# Reading an antibody interface on the PqqA binding protein

Let us begin with a phenylalanine where a helix gave way to a loop. It sat at the heart of the site on our target, the PqqA binding protein from Pseudomonadota, and the binder, an antibody Fv, leaned on it with several loops. The structures and binding effects here, however plausible, were only predicted, never measured.

Target: MSTPDDAPMPRITRHYRLQWEAVQDCHVLLYPEGMVKLNRSAAEILLRCDGTRTVAAIVAELEQAFDTGGLRSEVEDFLGHARHQRWIDA

Starting binder: VH: EVQLVESGAEVKKPGSSVKVSCKASGDSIVDSTISWVRQAPGQGLEWMGGILIIFGHANYAQKFQGRVTITADESTSTAYMELSSLRSEDTAVYYCARRRLIKRGTRYYDDPNQVWGQGTTVTVSS VL: QSALTQPASVSGSLGQSVTISCTGSSSDLIGGNVVSWYQQHPGKAPNLMIYDSKRASGVSNRFSGSKSGNTASLTISGLQAEDEADYYCSSSLIRIRGVFGGGTKLTVL

The two are predicted to dock like this:
């Protein structure tokens, strides 16, 4: 169990915008020179990356929303990828 | 309506592995769970495990922990169940079953409808 | 042995009602969980009849599910010949994790 008070609060990088794209029927991350299409899990996680939620809080909300447990490793794997791609800060 | 097509019957030797596929036709499986259930001849239904596809998150019955692996490939709308270290009591029909998730507000609920494959017969004999 | 206990068989006459029970070995298996009922004819895949006390789409209103305490029940009224099948309960603790009862053979007389 992590220490929530010290945990970072992931936030989408300021020059990216998360947006629903009706033509593509998915969420996208928009940036000045293009966009990234998001699969459903990426969209669900990034919608909660607004700087107000720890990773533990994001996991808890997703586990409640999908009525399942044990999503922490999947969420952490995605967030690691998102940090590497510089889609999020923290 | 979505249909599930399972891979063909298999005859296997003890100690080997089998991988059964379950392909959804009609629509994407991303907003679904897939469960795997087996039935030995003359026996009841036995839940083996399942997968929440949107996260690639699988759960297994304790009896099969360590021998079963369940995965999905969203791009081909196919789920897989692999059972290793086969023995004669693994002789059974293996079913996949799909349930769609419906979003209402912030939560996802199970569609009360469920679609089943026709089953894959796996025979383990020496 | 299953954590959910069903009678091995039940029988009833055409037009009558039968009830199939499903009893959990612990207090939480029924009362705290989603309980489902499946029908299986010989040589065919199971078919979901009841999910959390609701009929699945296309299922006759002759089928109803209920639960009380540590027991879930499937009631089939107005028995018809095609109701002769095996019936399984299942209990889901959380999504994609569950257990089946041992099954009940229904004979229509």
């Amino acid at each position: 169990m992590s220490t929530p008070d010290d945990a970072p609060m992931p936030r989408i990088t300021r020059h990216y915008r998360l947006q629903w794209e009706a033509v593509q029927d998915c969420h996208v991350l928009l940036y000045p020179e293009g966009m990234v299409k998001l699969n459903r899990s990426a969209a669900e996680i990034l919608l909660r990356c607004d700087g107000t939620r720890t990773v533990a809080a994001i996991v808890a909300e997703l586990e409640q929303a999908f009525d399942t447990g044990g999503l922490r490793s999947e969420v952490e794997d995605f967030l690691g990828h998102a940090r590497h791609q510089r889609w999020i800060d923290a | 309506e979505v249909q599930l097509v399972e891979s063909g019957a298999e005859v296997k030797k003890p100690g080997s592995s089998v991988k059964v596929s379950c392909k959804a036709s009609g629509d994407s499986i991303v907003d679904s769970t897939i469960s795997w259930v087996r039935q030995a001849p003359g026996q009841g239904l036995e839940w083996m495990g399942g997968i929440l596809i949107i996260f690639g998150h699988a759960n297994y019955a304790q009896k099969f922990q360590g021998r079963v692996t369940i995965t999905a490939d969203e791009s081909t709308s196919t789920a897989y169940m692999e059972l290793s270290s086969l023995r004669s009591e693994d002789t059974a029909v293996y079913y996949c079953a799909r349930r769609r998730l419906i979003k209402r507000g912030t939560r996802y609920y199970d569609d009360p409808n469920q679609v089943w494959g026709q089953g894959t017969t796996v025979t383990v004999s020496s | 042995q299953s954590a959910l206990t069903q009678p091995a068989s039940v029988s009833g006459s055409l037009g009558q009602s039968v009830t199939i029970s499903c009893t959990g070995s612990s207090s939480d298996l029924i009362g705290g969980n989603v309980v489902s009922w499946y029908q299986q004819h010989p040589g065919k895949a199971p078919n979901l009849m009841i999910y959390d006390s609701k009929r699945a789409s296309g299922v006759s209103n002759r089928f109803s599910g209920s639960k009380s305490g540590n027991t879930a029940s499937l009631t089939i009224s107005g028995l018809q010949a095609e109701d002769e099948a095996d019936y399984y309960c299942s209990s889901s603790l959380i999504r994609i994790r569950g257990v089946f009862g041992g099954g009940t053979k229904l004979t229509v007389l």

HC and LC mark the binder's heavy and light chains, each numbered sequentially; unprefixed residues belong to the target. Each design was compared with the baseline, the best design up to that point.

## HC F55N

The binder was first changed by HC F55N in CDR-H2, where the ring had rested against S41, I45, L62, F66 and L71. What followed for predicted binding was severe impairment. No reliable pose emerged; presumably a small amide suited this largely hydrophobic patch poorly.

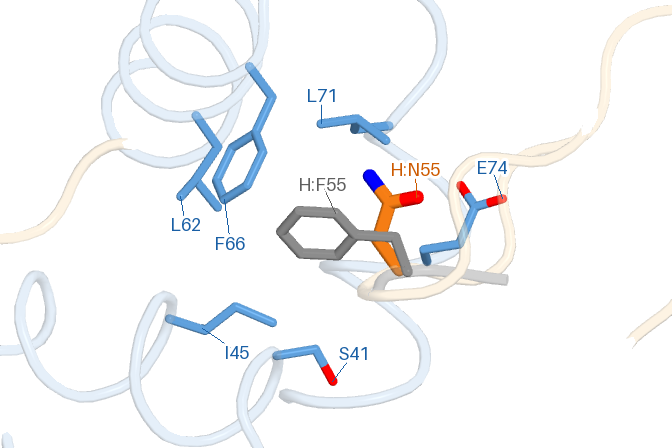
HC F55N overlaid on the earlier pose, old side chain gray and new orange, with target residues including I45, L62 and F66 blue. Throughout, dashed lines are the polar contacts of just the one model drawn; some don't hold up in repeat predictions, and the text doesn't count them.

## HC F55T

HC F55T offered that same patch a threonine instead of the ring. This variant was predicted to engage the target far less strongly than the baseline did. Its placement was uncertain, and threonine was probably too short to fill the space.

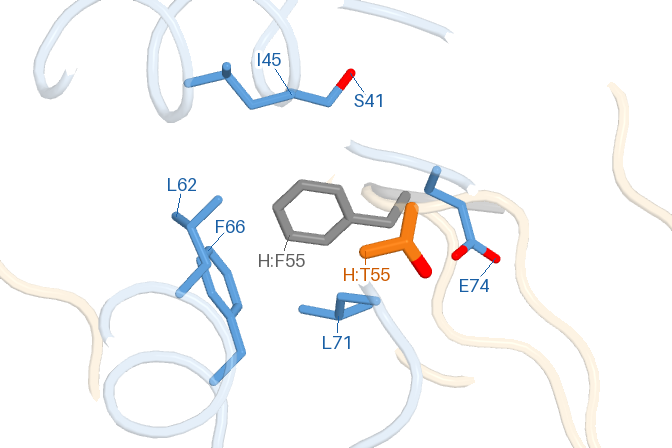
HC F55T on the earlier pose, beside I45, L62, F66 and L71.

## HC D31E+F55L+K103G+Y108A

Besides the ring, HC D31E+F55L+K103G+Y108A replaced a CDR-H1 aspartate salt-bridged to R40, a CDR-H3 lysine grazing E44, and a CDR-H3 tyrosine that touched F66 and hydrogen-bonded to R40, E44 and, backbone to backbone, A65. Modelled binding deteriorated sharply. Without a dependable pose or separate variants, no single mutation could be blamed.

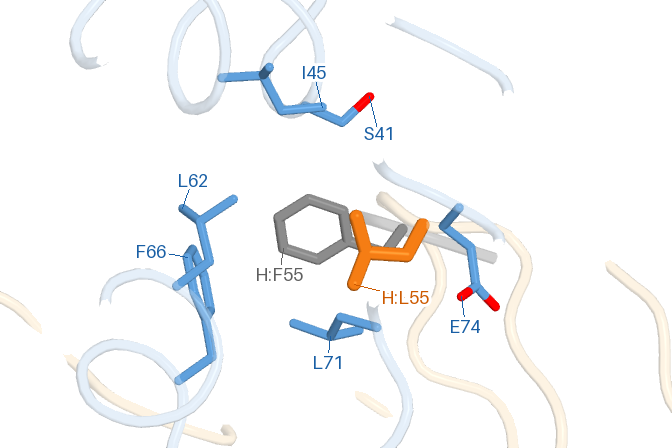
HC F55L on the earlier pose, near I45, L62 and F66.

## HC P112D

HC P112D changed a CDR-H3 proline with no lasting target contact. What followed for predicted binding was enhancement, and this design became the baseline. The aspartate made no lasting contact either, so the interface did not explain the gain.

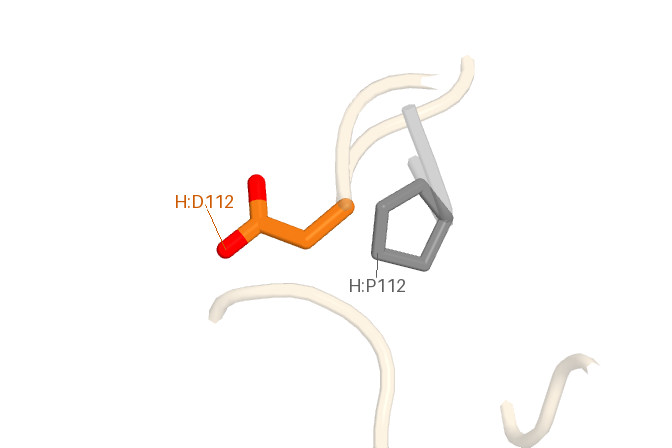
HC P112D, with no target residue close enough to draw.

## HC R104V

HC R104V replaced another CDR-H3 residue without a regular target partner. The variant was expected to engage far less strongly than the baseline. No trustworthy pose remained, and the arginine's contacts offered no reason, although valine might have altered the loop's shape.

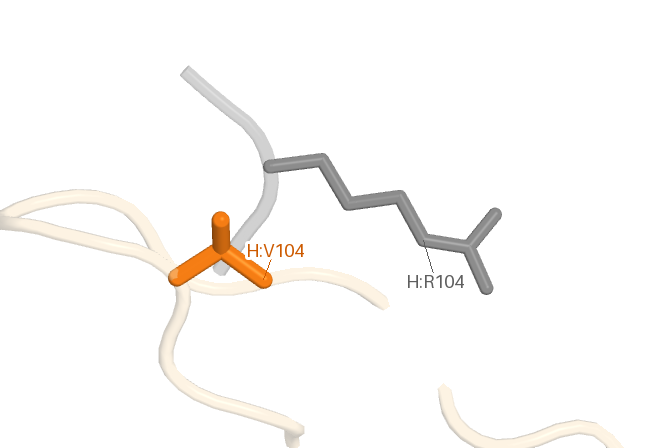
HC R104V on the earlier pose, with no target residue nearby.

## HC L52V+H57L

In CDR-H2, HC L52V+H57L replaced a leucine touching F66 and a histidine that lay against G70, L71 and E74, hydrogen-bonding to E74 and the G69 and G70 backbone. Computed binding deteriorated greatly. The pose was unresolved. Leucine's side chain could not supply those hydrogen bonds, which may have mattered, as may valine's shorter reach.

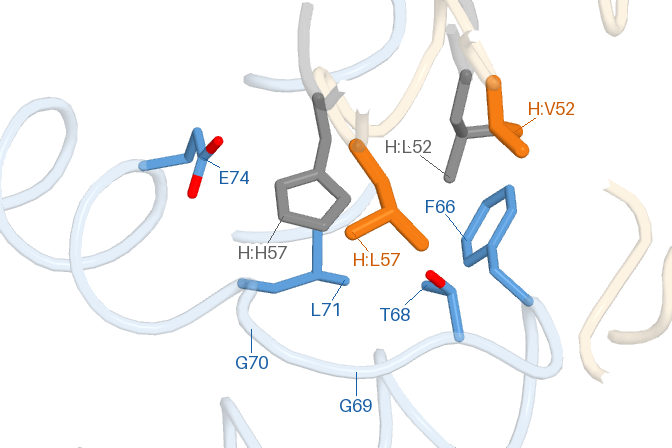
HC L52V+H57L on the earlier pose, with F66, G69, G70 and E74.

## HC F55W+H57N

HC F55W+H57N enlarged the ring on the hydrophobic patch and shortened the residue bonded to E74. The predicted consequence was heavy impairment, with no credible pose. Tryptophan may have crowded the patch, or asparagine fallen short of its partners.

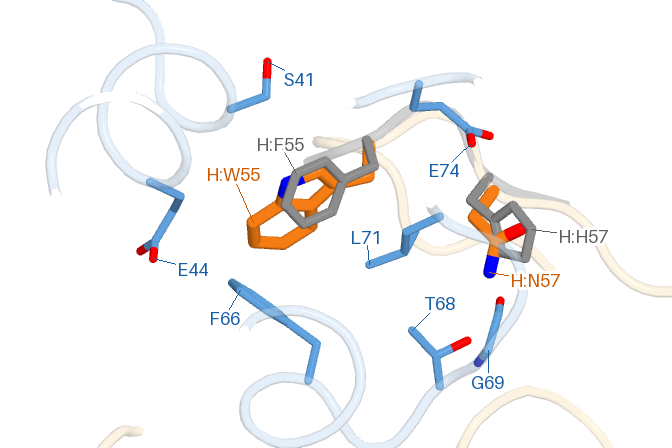
HC F55W+H57N on the earlier pose, near S41, F66, L71 and E74.

## HC Y108M + LC R95Q

HC Y108M + LC R95Q exchanged the tyrosine bridging R40 and E44, and a CDR-L3 arginine that lay against D67 and bonded to the F66 and D67 backbone. In the prediction, this variant engaged far less strongly than the baseline. It could not be placed reliably; losing the hydroxyl, the guanidinium or both plausibly cost hydrogen bonds.

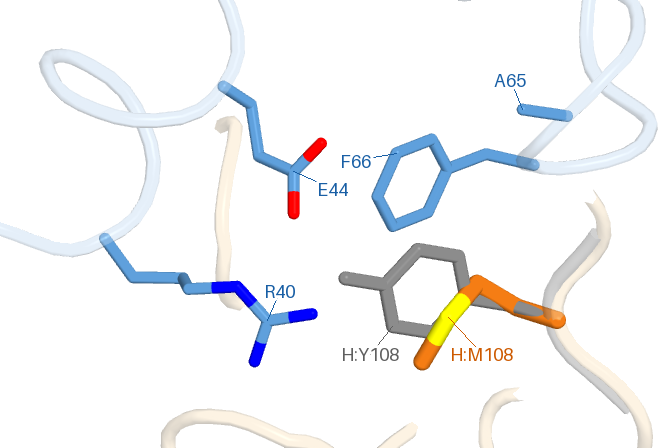
HC Y108M with R40, E44, A65 and F66.

## HC D31Y+Y108N

HC D31Y+Y108N replaced the aspartate and tyrosine that bonded to R40. Predicted binding deteriorated steeply. HC Y31 rested against R40 and F66, while HC N108 held no steady contact. HC H57 also lost its packing against E74, and LC R95 its backbone bond to D67. The new packing apparently could not repay these losses.

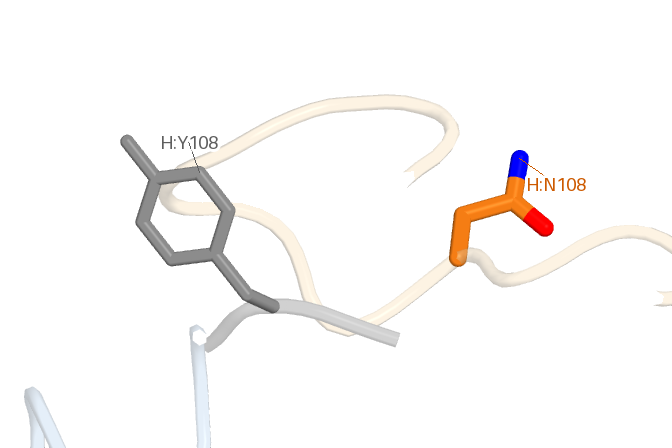
HC Y108N, with the old binder laid onto the new pose and no target residue nearby.

## LC D28Y+I94Q

LC D28Y+I94Q changed a CDR-L1 aspartate without stable target contact and a CDR-L3 isoleucine touching T68. Predicted binding was enhanced, and both mutations joined the baseline. LC Q94 hydrogen-bonded to the G69 backbone. An amide plausibly suited that accessible glycine, although neither mutation was tested alone.

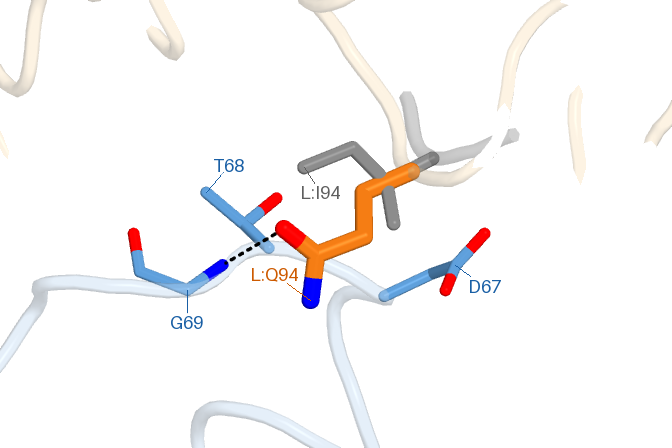
LC I94Q beside D67, T68 and G69.

## HC L52Q+L101I+R107K+Y108H

HC L52Q+L101I+R107K+Y108H replaced, respectively, a leucine against F66 and T68, a CDR-H3 leucine grazing F66, an arginine against Q64, and the bridging tyrosine. The variant was computed to engage far less strongly than the baseline. No clear pose emerged. Disturbing several neighbours of F66 together was one possible cause.

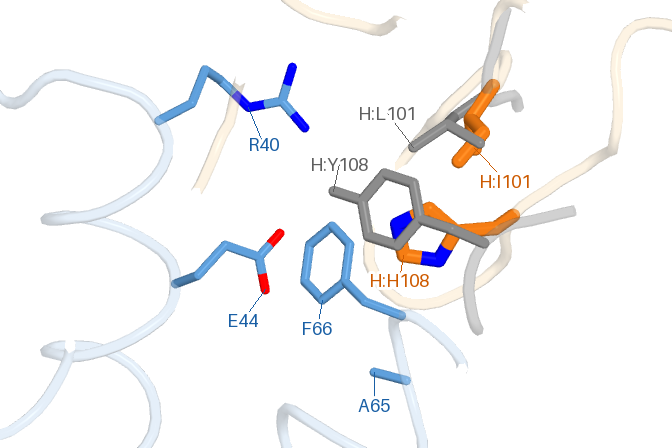
HC L101I+Y108H on the earlier pose, with R40, E44, A65 and F66.

## HC D31N+L52Y

HC D31N+L52Y neutralized the salt-bridge partner of R40 and enlarged the leucine against F66 and T68. Modelled binding deteriorated badly. HC N31 hydrogen-bonded to R40, and HC Y52 kept the packing while bonding to the F66 and D67 backbone. But HC F55 lost I45, HC H57 its E74 packing, and LC Q94 its G69 bond. Lost charge or displaced neighbours probably outweighed the additions.

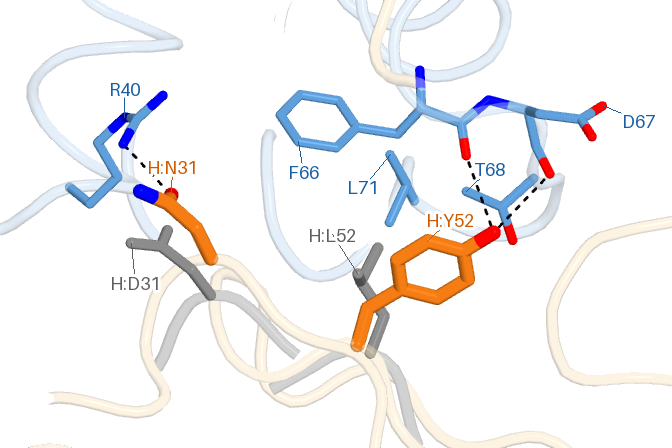
HC D31N+L52Y with R40, F66, D67 and T68.

## HC R99F + LC L29D+V34I+L93P

Next came HC R99F + LC L29D+V34I+L93P. LC L93 had brushed D67, and the others had no persistent target contact. What followed for predicted binding was enhancement, so all four entered the baseline. None of the new residues contacted the target steadily, yet HC L101 now settled against F66 and LC Q94 against D67, suggesting an indirect adjustment of the loops.

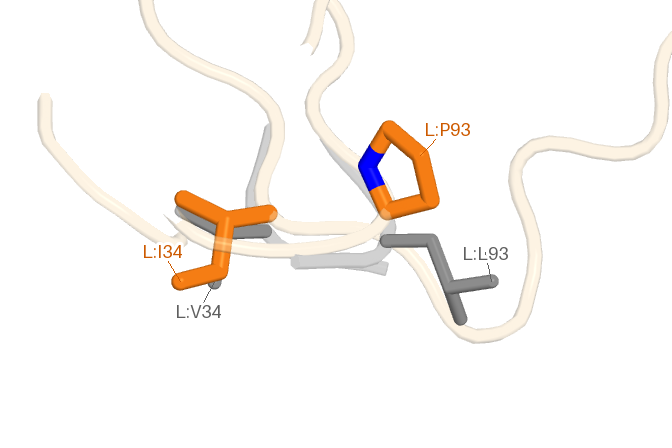
LC V34I+L93P, with no target residue within drawing range.

## HC T33S+G56N+D112P + LC Y28N

HC T33S+G56N+D112P + LC Y28N altered peripheral positions, of which HC G56 grazed E74. The variant was predicted to engage about as strongly as the baseline, which was kept. HC N56 still only grazed E74. Notice that proline returned at HC 112 without net cost, so the aspartate's benefit perhaps depended on context or was offset here.

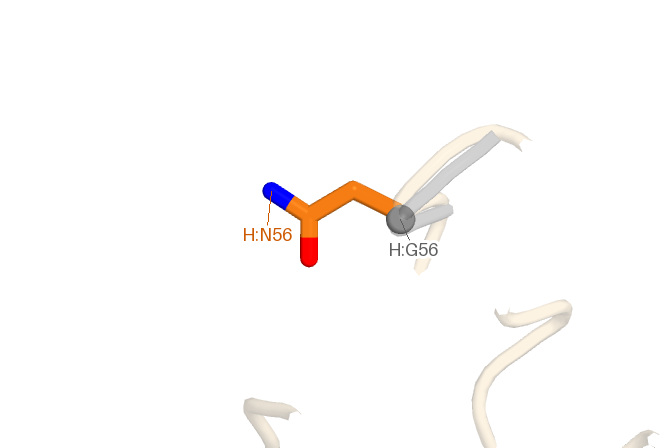
HC G56N, with no target residue near enough to show.

## HC I54S+F55K+R107L+Y108V

HC I54S+F55K+R107L+Y108V replaced an isoleucine against R40, S41 and F66, the neighbouring ring, the arginine on Q64 and the bridging tyrosine. Expected binding deteriorated drastically. There was no convincing pose. Putting a charge on the hydrophobic patch was among several likely liabilities.

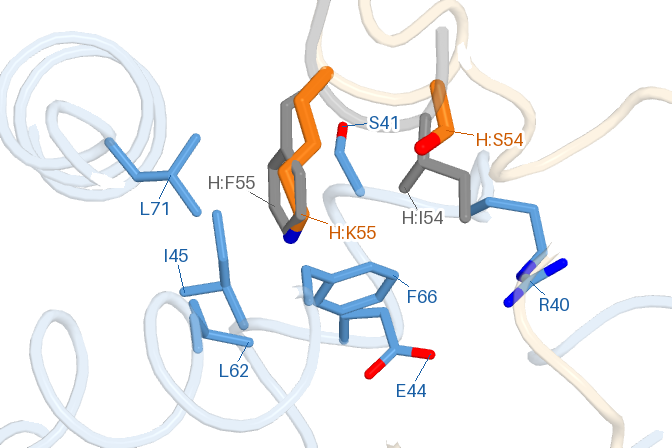
HC I54S+F55K on the earlier pose, with R40, S41, I45 and F66.

## HC I54V+Y108E

HC I54V+Y108E trimmed that isoleucine and swapped the tyrosine bonded to R40 and E44 for an acid. Severe impairment of predicted binding followed. HC V54 kept its partners, but HC E108 found no steady one, and LC R95 let go of F66 and D67. HC R107 gained a backbone bond to A65, while HC R104 pressed against the like-charged R40. Repulsion between glutamate and E44 may have rearranged the loop.

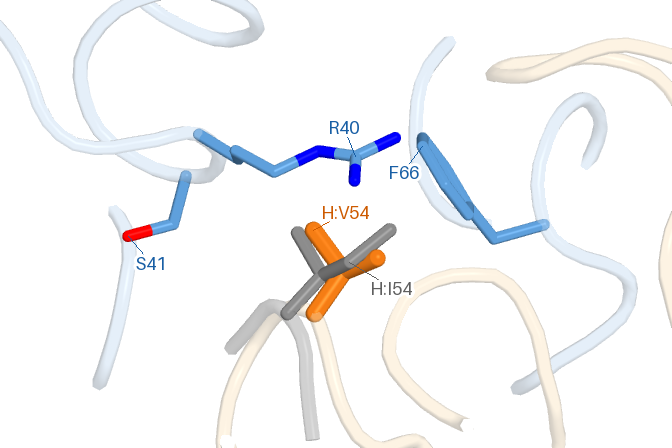
HC I54V against R40, S41 and F66.

## HC L101N

HC L101N made the CDR-H3 leucine against F66 polar. The variant was predicted to engage less strongly than the baseline did. Asparagine held no lasting contact, and HC Y108 lost its packing against E44, suggesting that leucine both covered F66 and supported the tyrosine.

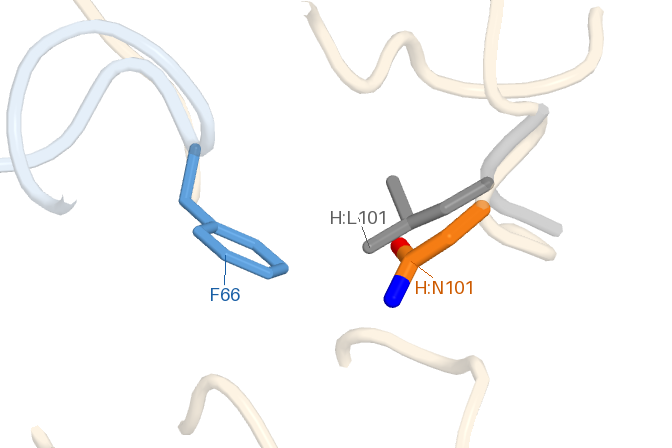
HC L101N beside F66.

## What the predictions favored

The best design carried HC R99F+P112D and LC D28Y+L29D+V34I+L93P+I94Q. Its interface was confidently modelled, and its predicted binding far surpassed that of the starting binder.

Final binder: VH: EVQLVESGAEVKKPGSSVKVSCKASGDSIVDSTISWVRQAPGQGLEWMGGILIIFGHANYAQKFQGRVTITADESTSTAYMELSSLRSEDTAVYYCARFRLIKRGTRYYDDDNQVWGQGTTVTVSS VL: QSALTQPASVSGSLGQSVTISCTGSSSYDIGGNIVSWYQQHPGKAPNLMIYDSKRASGVSNRFSGSKSGNTASLTISGLQAEDEADYYCSSSPQRIRGVFGGGTKLTVL

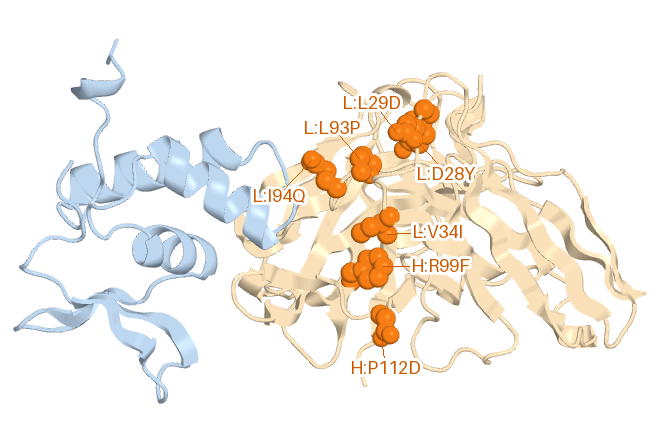
The final complex, target pale blue and binder pale orange, with side chains that differ from the start as orange spheres.

So what did this target want? The predictions favored hydrophobic cover around F66: phenylalanine at HC 55, reaching I45, L62 and L71, with aliphatic side chains at HC 52, 54 and 101. Single mutations supported this at HC 55 and 101.

Around that core, they favored matched polar partners, judging from contacts and combined mutations: HC D31 for R40, HC Y108 for R40 and E44, HC H57 for E74 and the loop glycines, and LC R95 for the F66 and D67 backbone. At the rim, HC R107 touched Q64, and LC Q94 ended against D67 and T68 without its earlier G69 bond.

Predicted gains came at or beyond that rim, although HC R104V showed that such positions were not automatically safe. Above all, the predictions favored keeping the core intact, avoiding polar replacements at HC 55 or 101 and combinations that gave up HC D31, H57 or Y108.